The target was a calponin-homology (CH) domain of human plastin-3, an actin-bundling protein. The site was a mostly helical surface, formed by the two ends of the domain's sequence and a neighbouring loop, with a mixture of nonpolar and charged side chains.

Target sequence: TREERTFRNWMNSLGVNPHVNHLYADLQDALVILQLYERIKVPVDWSKVNKPPYPKLGANMKKLENCNYAVELGKHPAKFSLVGIGGQDLNDGNQTLTLALVWQLMRRYT

The starting design was a 65-residue minibinder with three helices: GKKKRKYSKKEKEKLVKELKKSFKSTLLKIKKQFSGPENKEMVKAMEQIFKEMNFPKLVEYEINN

In silico complex, binder last:
Amino acid sequence: TREERTFRNWMNSLGVNPHVNHLYADLQDALVILQLYERIKVPVDWSKVNKPPYPKLGANMKKLENCNYAVELGKHPAKFSLVGIGGQDLNDGNQTLTLALVWQLMRRYT
Amino acid sequence: GKKKRKYSKKEKEKLVKELKKSFKSTLLKIKKQFSGPENKEMVKAMEQIFKEMNFPKLVEYEINN
């Protein structure tokens, strides 16, 4: 959709690493989302963040941990409205729930 | 890299309208999926974000990439 293209281009314009090619799939380990928090002045403790390369065993659990941290930051200190949204939703690539978070990030950025 | 194009005022206005429609579709999906009273505050927040969104500025992310 045009909305999805806009968010992908916005994220890439901020120089996020890795580059976002697929809006939902490339957000499933929350690394890009965590970088967006820094752009809206929500500090991220990067020592808590699991980074690639991920282990052969338990890789998805490491990604899910990142997603849980990202939702935690969204609740406090960012104070987003995230009732009914959890880290598993981001890790699953749930489009509606992922966009609910991304809208709040974009609004805070602008 | 992406090909840069010059856009007329009319073309930009059309893109803004199309982008707003795309966002509205997402808002309606959110309202349907989160229709319970426990989600009232989140839905209200998303409605407010839609009202405040600067769609002309957002279009620039597409036409400049």
């Amino acid at each position: 959709t045009r909305e999805e293209r806009t968010f992908r281009n916005w994220m890439n314009s901020l120089g996020v690493n890795p580059h976002v090619n697929h809006l939902y799939a490339d957000l499933q380990d929350a690394l890009v989302i965590l970088q967006l928090y820094e752009r809206i002045k929500v500090p991220v403790d990067w020592s808590k963040v699991n980074k690639p390369p991920y282990p052969k065993l338990g890789a998805n659990m490491k990604k899910l941990e990142n997603c849980n941290y990202a939702v935690e930051l969204g609740k406090h200190p960012a104070k987003f409205s995230l009732v009914g949204i959890g880290g598993q939703d981001l890790n699953d690539g749930n489009q509606t729930l992922t966009l609910a978070l991304v809208w709040q990030l974009m609004r805070r950025y602008t | 890299g992406k090909k840069k194009r010059k856009y007329s005022k009319k073309e930009k206005e059309k893109l803004v309208k199309e982008l707003k429609k795309s966002f509205k579709s997402t808002l309606l999906k959110i309202k349907k999926q989160f229709s319970g009273p426990e989600n009232k505050e989140m839905v209200k927040a998303m409605e407010q974000i839609f009202k405040e969104m600067n769609f002309p500025k957002l279009v620039e992310y597409e036409i400049n990439n």

All structures were modelled, and every statement about binding is a prediction drawn from those models, not a measurement.

At the start, binder helix 1 ran from target Arg2 and Glu3 past Trp103 to Thr96. Helix 2 lay against target Ser81, Ala100, Trp103, Gln104 and Arg107. Helix 3 met target Met106 and the stretch from Arg2 to Ser13.

The first trial was Glu41→Lys/Met46→Leu/Met53→Phe. In binder helix 2, Glu41 had grazed target Ser81, and Met46 had rested on target Ala100, Trp103 and Gln104. Met53, in the following loop, had only just reached target Met106. Predicted affinity rose, and this variant became the parent sequence. Phe53 lay against target Trp103, Met106 and Arg107, Leu46 kept Ala100 and Trp103, and Lys41 remained peripheral. The aromatic ring plausibly filled space that methionine had left open, although this trial alone could not divide the credit.

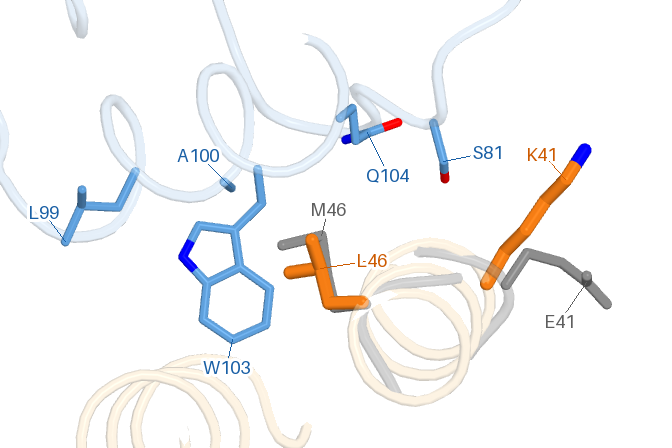
Met46→Leu and Glu41→Lys beside target Ser81, Ala100, Trp103 and Gln104, with old side chains gray, new ones orange and target residues blue. Here and below, any dashes link polar atoms that lie close in one sampled model; the text goes by what most predictions agree on, which may be fewer bonds.

The second trial, Ile49→Asp/Asn54→Asp, replaced a helix 2 residue that had covered target Trp103, Gln104 and Arg107, along with a loop residue that had no lasting target contact. The pair was predicted to destabilize the complex severely and was discarded. Asp49 touched only target Arg107, and Asp54 still had no partner. The likely cost lay in putting a short, charged side chain where a hydrophobic one had shielded the tryptophan.

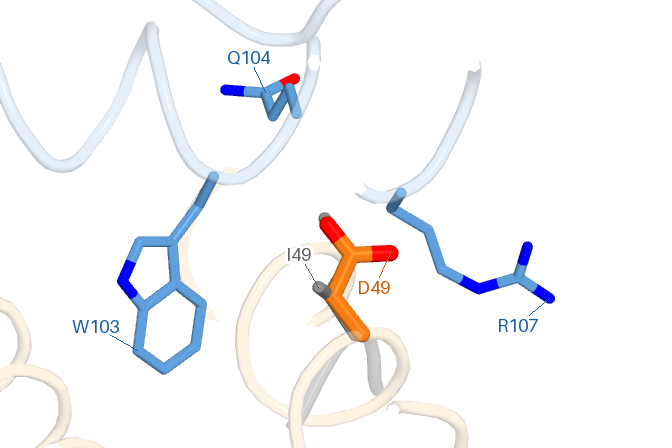
Ile49→Asp with target Trp103, Gln104 and Arg107.

Ile30→Phe, the third trial, changed a helix 1 residue that had only brushed target Thr96. It was predicted to stabilize the complex and joined the parent sequence. Phe30 settled against target Thr96, Leu99, Ala100 and Trp103. As the sole mutation, it accounted for the gain, probably because its larger ring spanned a mostly nonpolar patch beyond the reach of isoleucine.

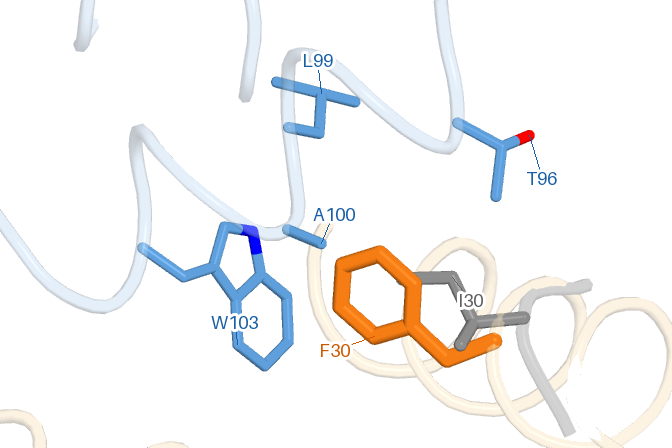
Ile30→Phe with target Thr96, Leu99, Ala100 and Trp103.

The fourth trial was Phe34→Leu/Met42→Leu. Binder Phe34, in a loop, had leaned on target Leu97 and Ala100, while Met42 in helix 2 had lain along target Ser81, Leu82 and Val83. Predicted affinity was essentially unchanged, so the parent sequence stood. Leu34 scarcely reached target Leu97, whereas Leu42 met Ser81 and Ile85, with a backbone hydrogen bond to Ser81. The losses and gains may have cancelled.

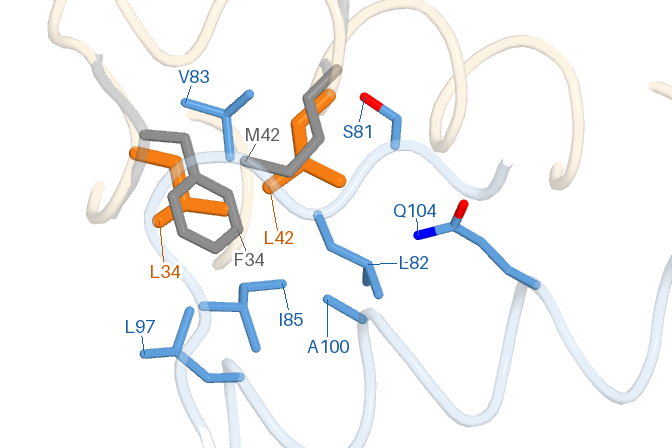
Met42→Leu and Phe34→Leu with target Ser81, Leu82, Val83, Ile85, Leu97 and Ala100.

In the fifth trial, Asn39→Tyr/Asn54→Asp, the first asparagine had made glancing contact with target Val83 from helix 2, and the second had stayed clear of the target. The pair was expected to help slightly, and both mutations were carried forward. Tyr39 rested on target Val83, while Asp54 again made no steady contact. Better coverage of the valine was the more visible explanation, though neither mutation was tested alone.

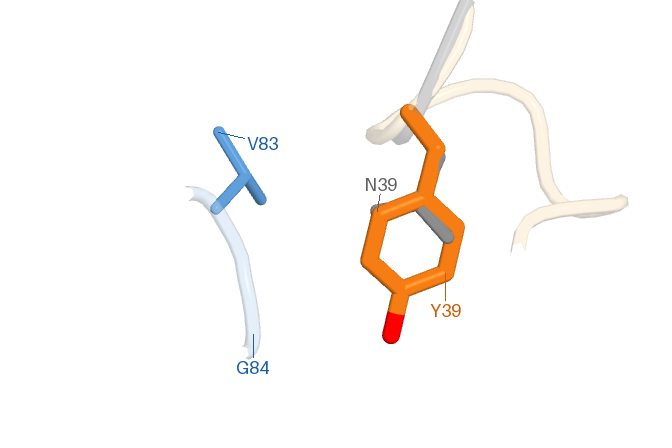
Asn39→Tyr with target Val83 and Gly84.

The sixth trial, Gln33→Glu, altered a helix 1 residue lying against target Thr96 and Leu97. It was expected neither to help nor to hurt and was not kept. Glu33 held on to target Thr96 but not Leu97. This position was probably exposed enough to accept a charge on a side chain of similar shape.

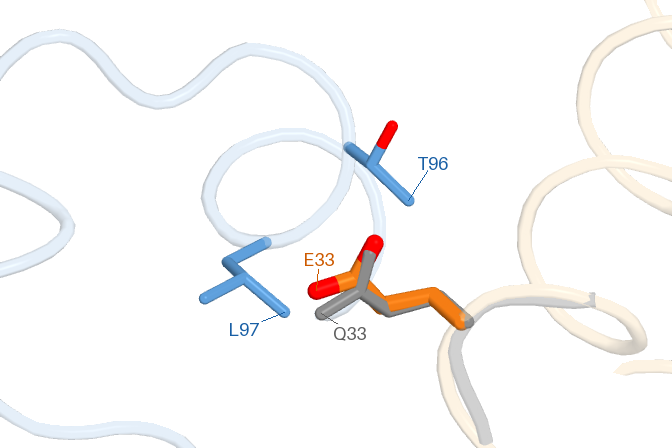
Gln33→Glu with target Thr96 and Leu97.

Glu52→Asp, the seventh trial, shortened a helix 2 side chain that had lain alongside target Arg107 and formed a salt bridge with it. Predicted affinity stayed about level, and the parent sequence kept glutamate. Asp52 preserved both interactions, suggesting that the flexible arginine could meet an acid of either length.

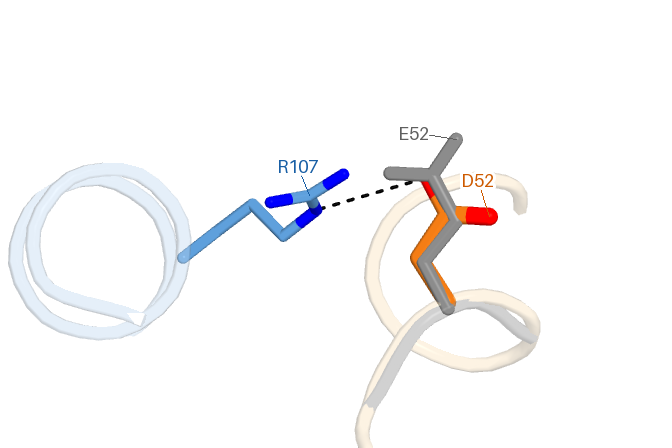
Glu52→Asp with target Arg107.

The eighth trial was Phe23→Val/Ile49→Tyr. From helix 1, Phe23 had contacted target Glu3, Phe7 and Trp103, while Ile49 had covered target Trp103, Gln104 and Arg107. Predicted affinity fell sharply, and the variant was dropped. Val23 no longer reached target Phe7, and Tyr49 lost Trp103. Binder Leu46 also came away from target Ala100. Valine was probably too small for its space and tyrosine poorly shaped for its own, but either could have dominated the loss.

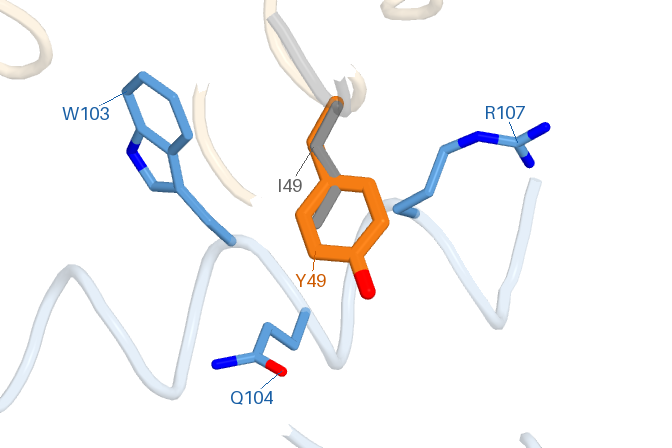
Ile49→Tyr with target Trp103, Gln104 and Arg107.

The ninth trial combined Phe23→Lys/Phe30→Leu/Glu52→Trp. Both phenylalanines had pressed against target Trp103 and its surroundings, and Glu52 had paired with target Arg107. The combination was expected to hurt greatly and was rejected. The binder could not be placed with confidence, so its new contacts were unknown. Putting a charge among aromatic rings, shrinking a hydrophobic side chain and removing a salt bridge were all plausible causes.

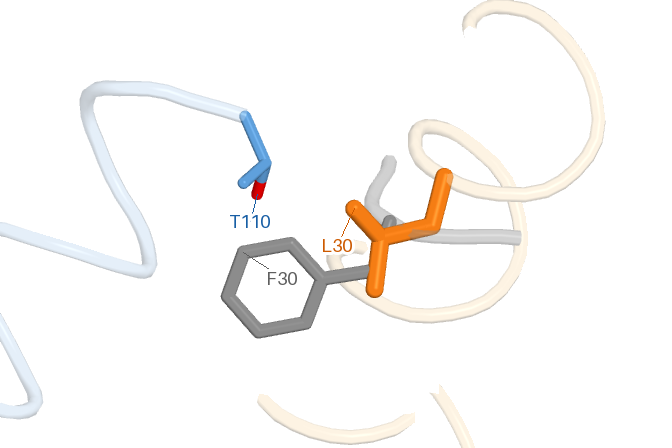
Phe30→Leu near target Thr110, with the old binder superimposed on the new pose.

The tenth trial, Phe53→Met, restored the original loop residue in place of a ring that had touched target Trp103, Met106 and Arg107. It was predicted to destabilize the complex, so Phe53 stayed. Met53 once more only skimmed target Met106. This reversal isolated one mutation from the first trial and supported a contribution from phenylalanine itself, most likely through its broad, rigid contact surface.

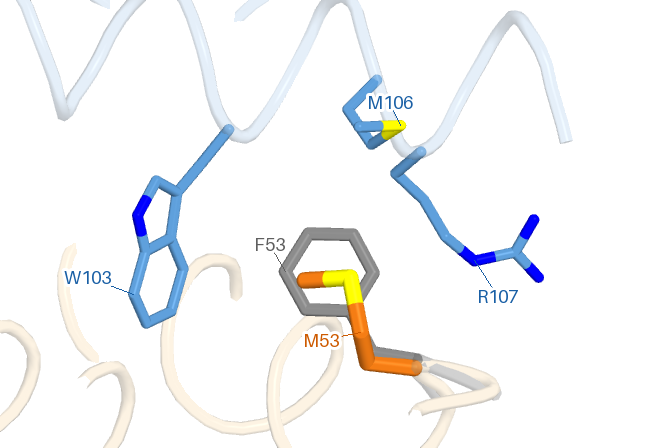
Phe53→Met with target Trp103, Met106 and Arg107.

The eleventh trial was Glu52→Trp/Phe53→Gln/Glu62→Gln. Binder Glu52 had paired with target Arg107, Phe53 had covered the patch around target Met106, and Glu62 in helix 3 had formed salt bridges with target Arg2 and Arg5. Predicted affinity fell steeply, leaving the parent sequence in place. The model gave no reliable arrangement from which to read contacts. Losing two acids and an aromatic ring may have removed too much support at once. Trp52 appeared in both this trial and the ninth, but its own effect was not separated.

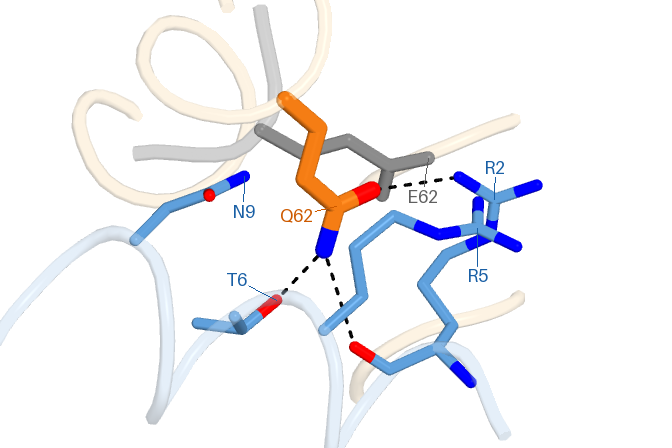
Glu62→Gln with target Arg2, Arg5, Thr6 and Asn9.

In the twelfth trial, Leu19→Asp/Ile49→Glu, acids replaced a helix 1 leucine that had touched target Arg2 and the isoleucine over target Trp103, Gln104 and Arg107. They were predicted to destabilize the complex strongly and were not adopted. Asp19 still touched target Arg2. Glu49 gained a salt bridge to target Arg107 but lost Trp103 and Gln104, and binder Glu62 lost its bridge to target Arg5. The new charge pair apparently could not repay the lost packing, though Asp19 may have shared the blame.

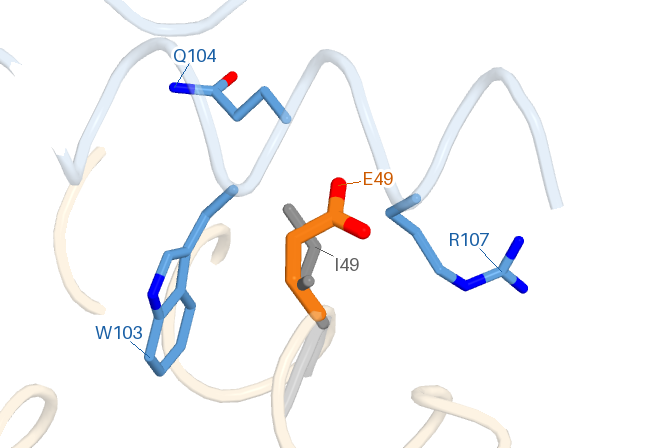
Ile49→Glu with target Trp103, Gln104 and Arg107.

Leu19→Val, the thirteenth trial, trimmed the same leucine beside target Arg2. Predicted affinity hardly moved, and leucine was retained. Val19 made only faint contact with target Arg2 and Thr6. However, binder Leu15 and Ser22 now met that arginine and binder Phe23 met the threonine, so neighbours may have compensated.

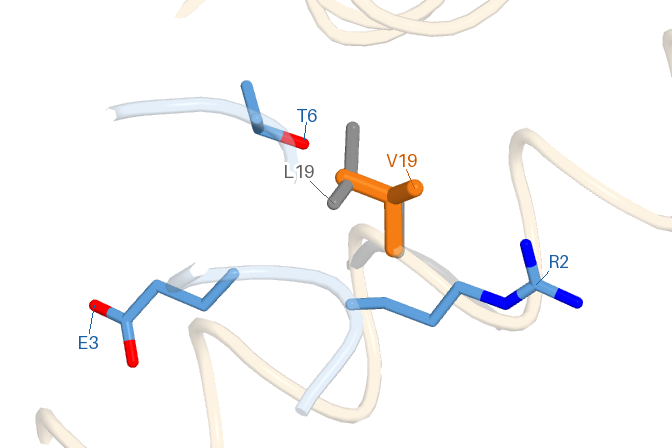
Leu19→Val with target Arg2, Glu3 and Thr6.

The fourteenth trial was Met42→Asn/Ile49→Gln/Glu62→Val. Met42 had followed the target loop from Ser81 to Val83, Ile49 had covered target Trp103, Gln104 and Arg107, and Glu62 had bridged target Arg2 and Arg5. The set was expected to hurt slightly and was left out. Asn42 hydrogen-bonded to the backbone of target Leu82 and Val83, and Gln49 kept all of isoleucine's partners. Val62 lost the salt bridges but touched target Arg5 and made a backbone hydrogen bond to it. Unlike aspartate, tyrosine and glutamate at position 49, glutamine stayed on target Trp103, which may explain the milder penalty.

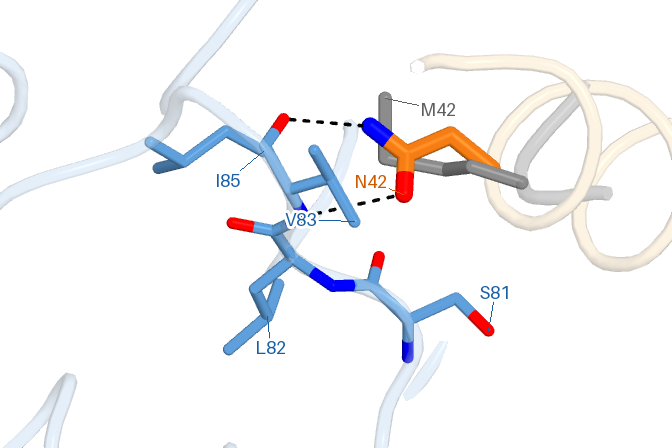
Met42→Asn with target Ser81, Leu82, Val83 and Ile85.

The best design was the parent sequence established in the fifth trial, with a predicted affinity far above that of the start and a confidently modelled interface. It carried Ile30→Phe/Asn39→Tyr/Glu41→Lys/Met46→Leu/Met53→Phe/Asn54→Asp.

Final sequence: GKKKRKYSKKEKEKLVKELKKSFKSTLLKFKKQFSGPEYKKMVKALEQIFKEFDFPKLVEYEINN

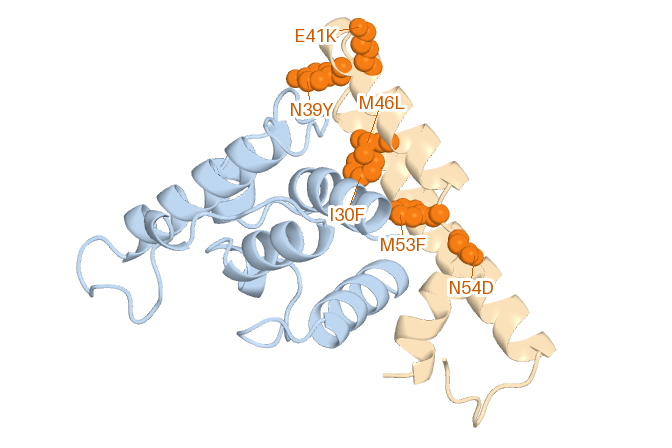
The whole final complex, with the target pale blue, the binder pale orange and side chains that differ from the start as orange spheres.

Overall, the predictions favored a binder that surrounded target Trp103 with hydrophobic side chains, here Phe23, Phe30, Ile49, Phe50 and Phe53, with Leu46 nearby on target Ala100. The evidence was cleanest for phenylalanine at binder positions 30 and 53, while tyrosine at 39 may have added a little against target Val83. Around this core, the best model paired binder Glu18 and Glu62 with target Arg2, Glu62 also with target Arg5, and position 52, where either acid served, with target Arg107. Binder positions 19, 33, 34 and 42 tolerated conservative changes without predicted gain. The predictions disfavored combinations that shrank or charged Phe23, put an acid or tyrosine at 49, or removed salt bridges together with aromatic contacts. Above all, they favored keeping target Trp103 covered by uncharged, closely fitting side chains.